# Designing a Minibinder Against a LAGLIDADG Homing Endonuclease

The target is a LAGLIDADG homing endonuclease from Mesangiospermae.

Target sequence: MALVIPEELKAKAEVWYGDEKGQERISFFLREVEMPNGLLPVKDIIECGFVEECGFVWVKQKKKVEHKFEKIGRQVSYGTEISAYVEKHKIRKLTGVKVKELLLWVNLAEIYAADPLAERITFKIPSGLSKTFPARHS

Starting binder: QSKIKKIKEMLIEYYLIFIAYFYDNEDEDDDDDEEDEEALEKAKRIFKRLKKKYKKLLKKEQQ

Structure prediction before any mutation:
């Protein structure tokens, strides 16, 4: 699925190009919302953008990345175009990311931490099913 | 009792996964879905088996 960014958001976005800058920006965004750095293991970033007003971010990478979080036994797929709205302890309206549940790849809609120290991370799919994992084992 | 509860929870999880899987048209990301179709059929078979087991356990409990 191709990422379509509304023109109004594009006009307000800061945009960065290239993998080195993109990786730095992704780490910054995760740190700013107090989420674990390993949540978005993207590679070969082409561009990324951020709209401070609403927390909208996007990332475009060269190829789909499949990553297995070994310690929690979950496989996650990161598409070539990813977007979300970020806020403290929450990544919502996530697009371009899928998780493998019960043999099937389904869209991941939200990732959040309910506890004040972000020691546990919850993955939620669009139908409402969620699973919670300890953050230091992701 | 505990067995019945566990199976019911698994059925609910399968149901929610199927809803997520079929509801989103972007899941037609399709470049060659043979593997995905095999996984779907296997998931459906497991779900059907669990449903039969659940019904049997409910009948046994009601007797």
């Amino acid at each position: 699925m191709a990422l379509v960014i509304p023109e109004e958001l594009k006009a307000k976005a800061e945009v960065w190009y290239g993998d080195e800058k993109g990786q730095e920006r992704i780490s910054f965004f995760l740190r700013e919302v107090e989420m674990p750095n390993g949540l978005l293991p993207v590679k070969d970033i082409i561009e990324c953008g951020f709209v401070e007003e609403c927390g909208f971010v996007w990332v475009k990478q060269k190829k789909k990345v499949e990553h297995k979080f070994e310690k929690i036994g979950r496989q996650v797929s990161y598409g070539t175009e990813i977007s979300a709205y970020v806020e403290k302890h929450k990544i919502r309206k996530l697009t371009g990311v899928k998780v493998k549940e019960l043999l099937l790849w389904v869209n991941l809609a939200e990732i959040y931490a309910a506890d004040p120290l972000a020691e546990r991370i919850t993955f939620k799919i669009p139908s409402g099913l969620s699973k919670t994992f300890p953050a230091r084992h992701s | 009792q505990s067995k019945i509860k566990k199976i019911k929870e698994m059925l609910i999880e399968y149901y929610l996964i199927f809803i997520a899987y079929f509801y989103d048209n972007e899941d037609e990301d399709d470049d060659d879905d043979e593997e995905d179709e095999e996984a779907l059929e296997k998931a459906k078979r497991i779900f059907k088996r669990l449903k039969k087991k659940y019904k049997k356990l409910l009948k046994k409990e009601q007797q």

All structures and changes in binding here come from computation rather than measurement.

## The helices and target L102–L104

The first mutant is I17F/Y21S/A43K. On binder helix 1, I17 touches target E101, L102, L104 and L129, and Y21 touches target L104 and V106. On helix 2, A43 also meets target L104. The predicted takeaway is that binding deteriorates sharply. No reliable complex emerges, perhaps because bulk, polarity and charge disturb a greasy patch all at once. The starting design remains the current lead.

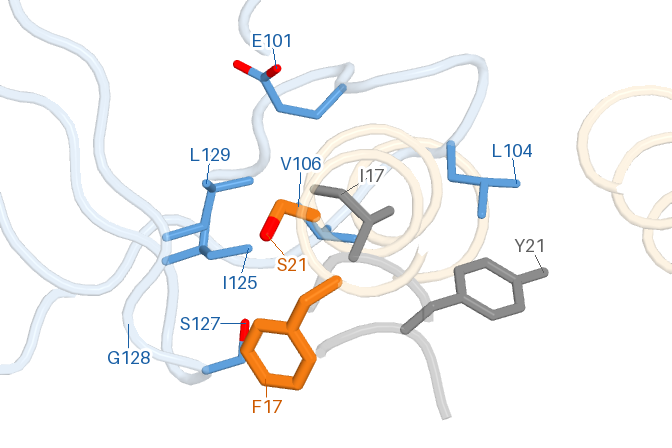
I17F/Y21S overlaid on the starting pose near target L104, V106 and L129, with old side chains gray, new ones orange and target residues blue. Here and below, any dashes link polar atoms that lie close in one sampled model; the text goes by what most predictions agree on, which may be fewer bonds.

In K5E/L11V/A39N, only A39 starts with a steady contact, to target L103. Carrying these swaps, the binder probably binds no differently from the current lead, so they are dropped. N39 keeps the contact, suggesting room for a small polar group, and the other two still make none.

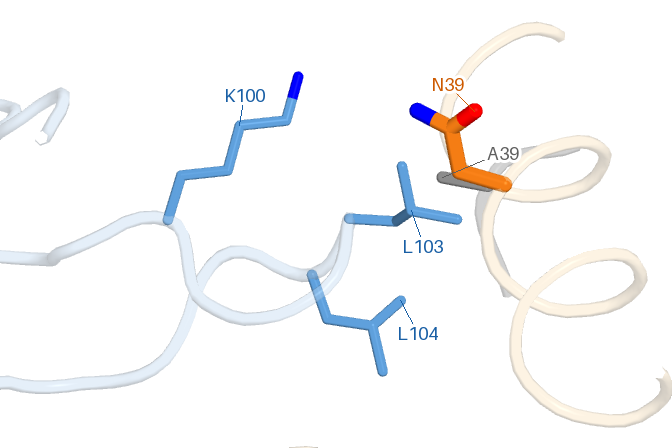
A39N beside target K100, L103 and L104.

I17V/E28L shortens I17, among the target leucines, and replaces a loop glutamate with no lasting target contact. With these swaps, the complex is predicted to form more readily, and this mutant becomes the current lead. V17 keeps target E101, L102 and L104, while binder E13 takes over the contact with target L129. L28 has no steady partner. A better fit or one less loop charge could explain the gain.

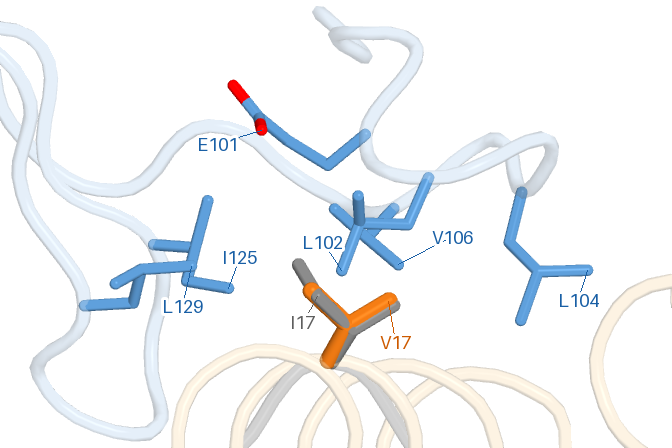
I17V among target E101, L102, L104 and L129.

F18K/D24K/L40T replaces F18 and L40, both against target L104, and the loop's D24, which hydrogen-bonds to target N107. The combination is a large predicted loss for binding. The model cannot place the binder reliably, plausibly because target L104 loses nonpolar cover just as the loop loses a hydrogen-bond acceptor.

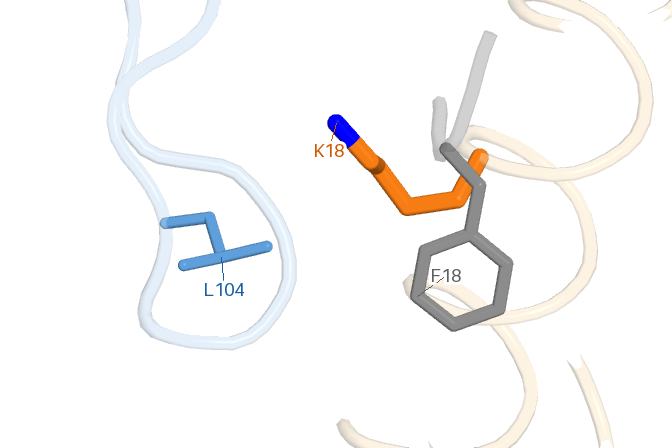
F18K beside target L104.

A20T/A43Y enlarges two alanines: A20, against target V106 and I125, and A43, against target L104. From what the model says, the pair likely diminishes binding. Yet T20 adds target P126 and hydrogen bonds to target S127, and Y43 adds target L102. Binder F18 loses target L104, so the tyrosine may crowd that patch. More contacts need not mean a better fit.

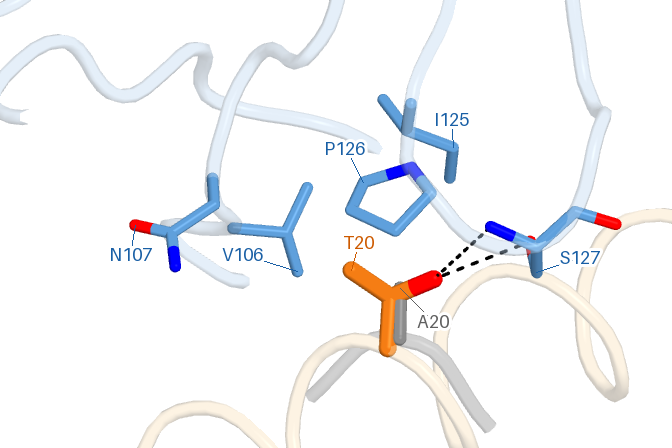
A20T near target V106, I125, P126 and S127.

E13N/Y14E alters E13, which touches target L129 and forms a salt bridge with target K131, and Y14, which rests on target L102. Set against the current lead, this mutant is predicted to be a far weaker binder. It has no dependable pose. Asparagine cannot form the salt bridge, and glutamate is a poor neighbor for leucine, so either may contribute.

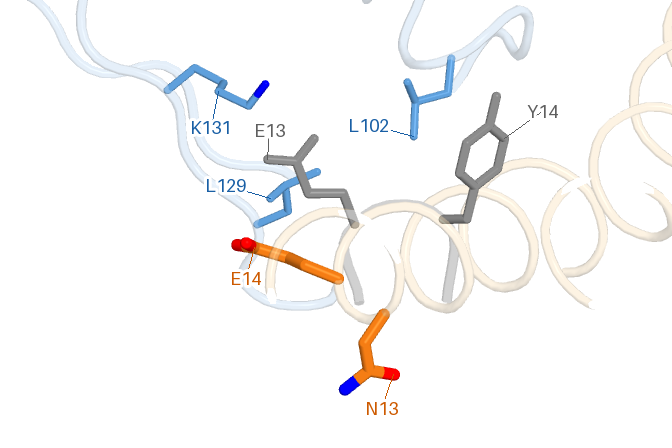
E13N/Y14E overlaid on the current lead's pose, near target L102, L129 and K131.

Y21V/L40W shrinks Y21, which spans target L104 and V106, and enlarges L40, also on target L104. Here the model's takeaway is that binding deteriorates. Both new residues touch that leucine, but V21 misses target V106 and binder V17 loses target E101. Moving bulk from one helix to the other may spoil the fit.

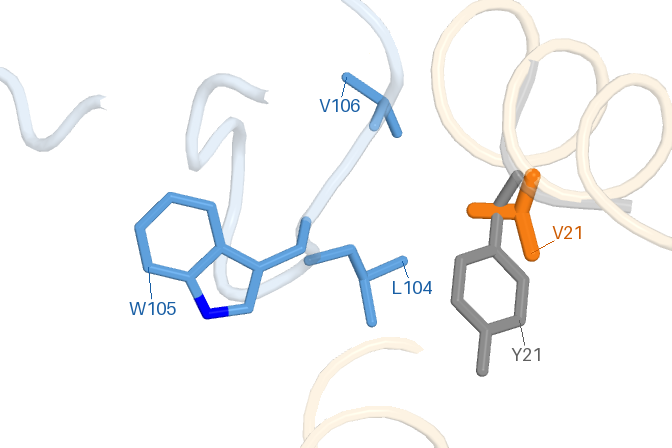
Y21V near target L104, W105 and V106.

Y14F/K42I changes the binder residues lying against target L102 and L103, respectively. Carrying it, the binder is expected to match the current lead, which stays. Both contacts survive, suggesting that neither the tyrosine hydroxyl nor the lysine charge is essential.

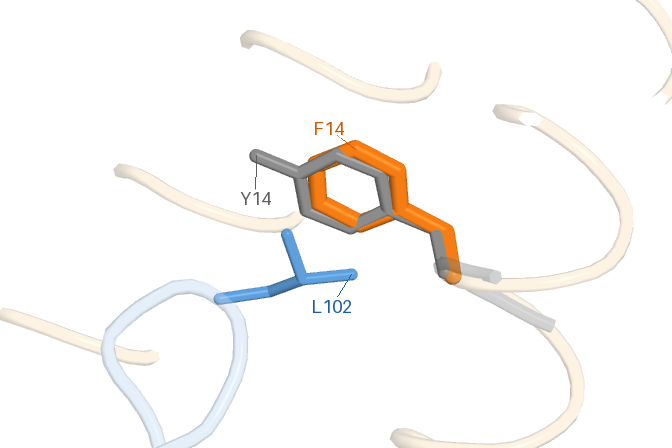
Y14F beside target L102.

## The loop, helix 2 and the strand around target W105

D32Q/D36N/K44F lies on helix 2. D32 forms a salt bridge with target K64, while D36 and K44 have no steady partners. After these swaps, the complex is predicted to form more readily, and all three enter the current lead.

Q32 hydrogen-bonds to target S77 and touches target W105. N36 meets target L104 and W105 and bonds to the latter's backbone, while F44 stays off the target. Binder N25 gains backbone bonds to target W105 and N107, although binder Y21 loses target V106 and A43 slips from target L104. Amides both donate and accept hydrogen bonds, which may suit an exposed strand, but no swap is tested alone.

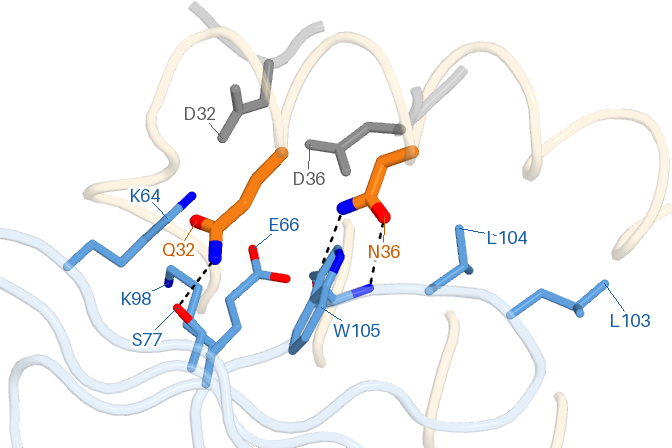
D32Q/D36N near target K64, S77, L104 and W105, with the old binder overlaid on the new pose.

D29N/L40F changes D29, now salt-bridged to target K64, and L40, on target L104. The pair is predicted to be binding-neutral and is not kept. F40 holds its contact, while N29 loses the bridge and binder N25 loses its backbone bonds. These loop contacts appear dispensable.

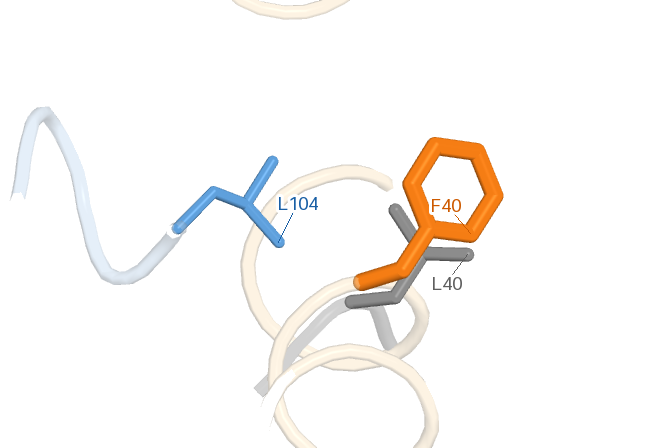
L40F beside target L104.

F18M/E35L replaces F18, on target L104, and E35, which forms a salt bridge with target K100 and both touches and hydrogen-bonds to target W105. According to the model, it likely diminishes binding greatly. M18 only grazes its leucine, L35 has no steady contact, and binder N25's bonds disappear. Leucine cannot reproduce glutamate's polar interactions, though the missing ring may matter too.

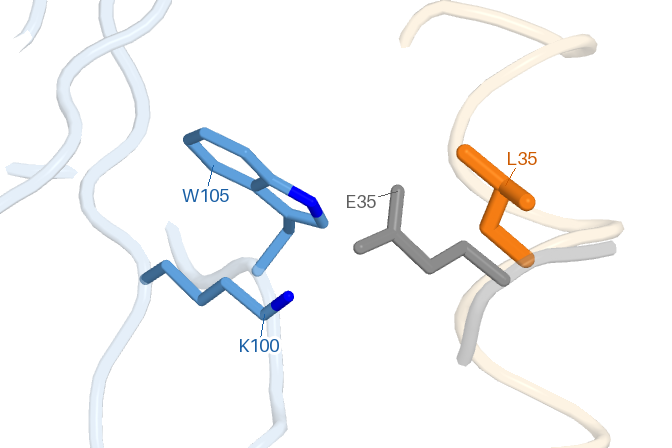
E35L near target K100 and W105.

Y14E/I19M/D29L changes the binder's contacts with target L102, S127 and K64, respectively. Against the current lead, this mutant is a much weaker binder in the prediction. No trustworthy pose results. Since D29's bridge seemed dispensable and Y14E has appeared in another steep loss, suspicion falls on placing a charge beside target L102.

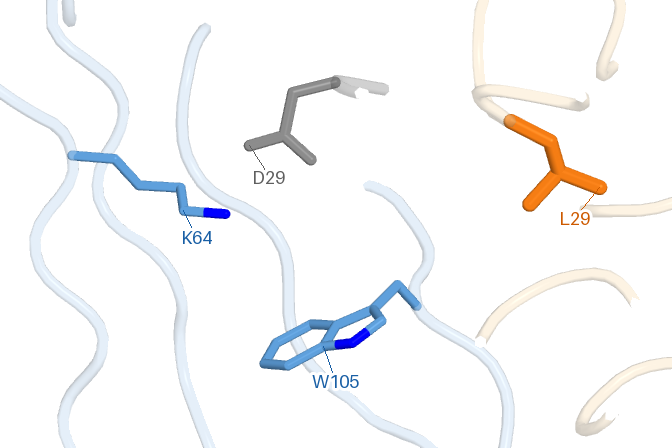
D29L overlaid on the current lead's pose, near target K64 and W105.

## Helix 1 and its neighbors, from target L102 to S127

F18Q/L40K puts polar side chains in place of two that cover target L104. The computed takeaway is that binding deteriorates. Both now only brush the leucine, and binder E35 sits near the like-charged target E66. Lost hydrophobic cover is the likely cost.

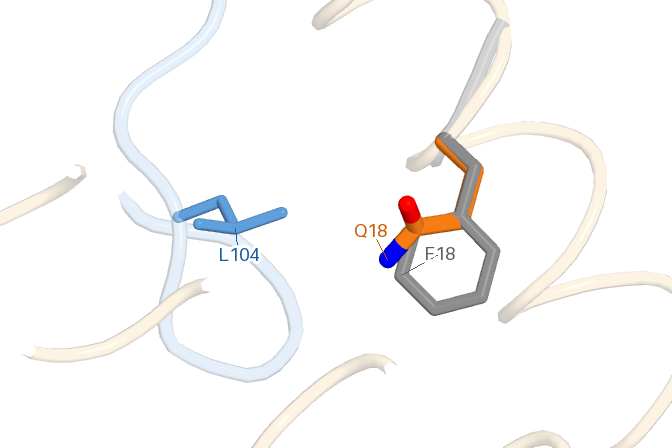
F18Q beside target L104.

Y14H/N25Y replaces Y14, on target L102, and N25, bonded to the backbone of target W105 and N107. Carrying both, the binder is probably far weaker than the current lead. The model finds no convincing placement. Histidine may be too polar for the leucine, or tyrosine too bulky for the loop.

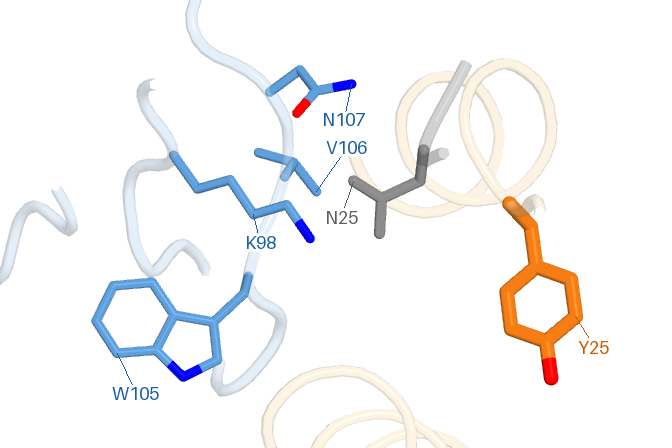
N25Y near target K98, W105, V106 and N107.

N25K/A43V/K51M changes that same asparagine, along with A43, which now only skims target L102–L104, and K51, which has no steady contact. With these swaps, the complex is expected to form just as readily, and the current lead stays. K25 loses the backbone bonds, V43 settles against target L103 and L104, and M51 remains off the target. N25 thus looks replaceable, which points toward Y14H in the previous mutant without proving it.

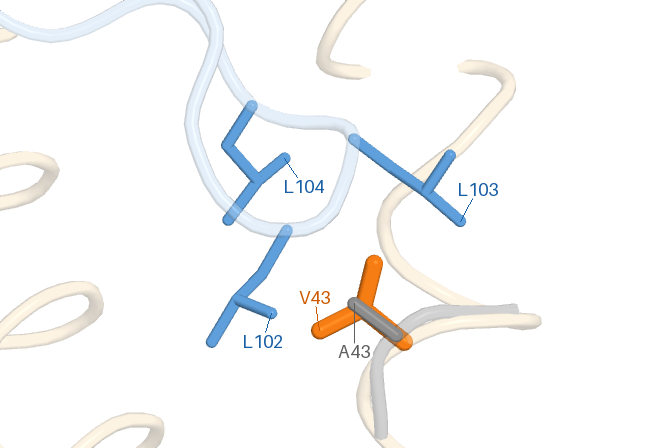
A43V near target L102, L103 and L104.

E35I/K42M replaces E35, the partner of target K100 and W105, and K42, on target L103. It is a large loss for modelled binding. M42 keeps its contact, but I35 makes no steady one, and several loop hydrogen bonds vanish. Because position 42 tolerated isoleucine, losing the glutamate is the likelier cause.

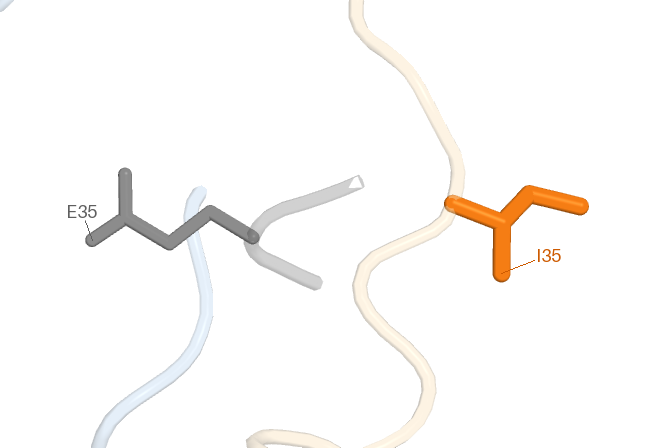
Close-up of E35I, with the old binder overlaid on the new pose.

A20M/L40V lengthens A20, against target V106 and I125, and shortens L40, against target L104. From what the model says, it likely enhances binding, and it becomes the current lead. M20 keeps both partners and adds target N107, P126 and S127, while V40 scarcely reaches its leucine. Binder L28 now touches target W105. Flexible methionine may fill space that alanine left empty, though V40's share is not isolated.

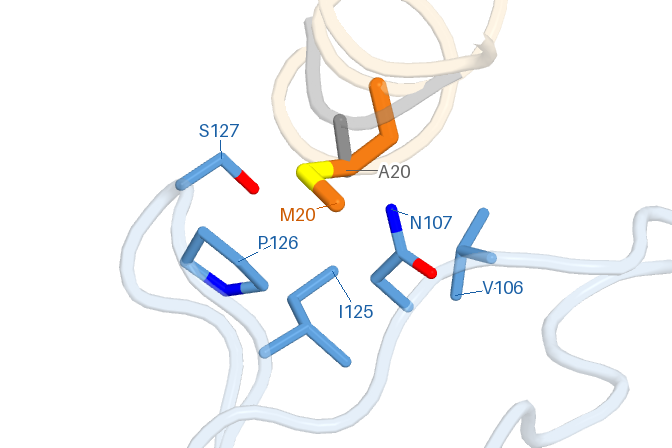
A20M among target V106, N107, I125, P126 and S127.

## What the target wants

The best design combines I17V/E28L, D32Q/D36N/K44F and A20M/L40V, and is predicted to bind far better than the start.

Final binder: QSKIKKIKEMLIEYYLVFIMYFYDNEDLDDDQDEENEEAVEKAFRIFKRLKKKYKKLLKKEQQ

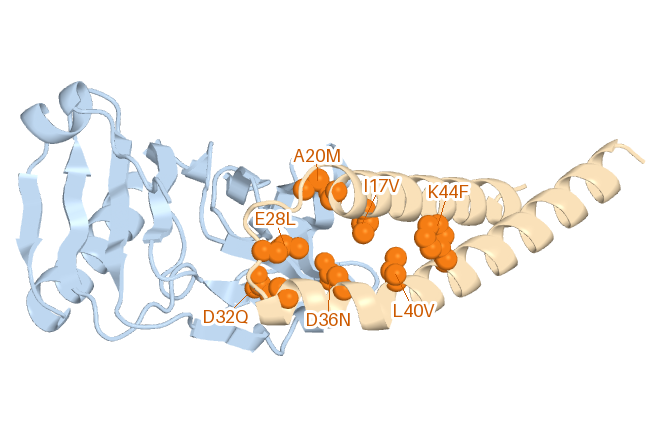
The final complex, with the target pale blue, the binder pale orange and side chains that differ from the start as orange spheres.

The predictions favor nonpolar cover for target L102 and L104: tyrosine or phenylalanine at binder position 14, a compact valine at 17, and aromatic rings at 18 and 21. They also favor methionine at 20, reaching between target V106 and the I125–S127 segment.

Around target W105 they favor polar partners, with amides at binder positions 32 and 36 and glutamate at 35, paired with target K100. Binder E13 keeps its salt bridge to target K131 in every lead. Positions 25, 29, 39 and 42 accept some change, and 40 accepts valine or phenylalanine.

The swaps to avoid, judging by the predictions, put charged or strongly polar groups at 14, 18 or 40, or an aliphatic side chain at 35. Very large rings at 40 or 43 are also suspect. Every mutant combines swaps, so these preferences remain inferences.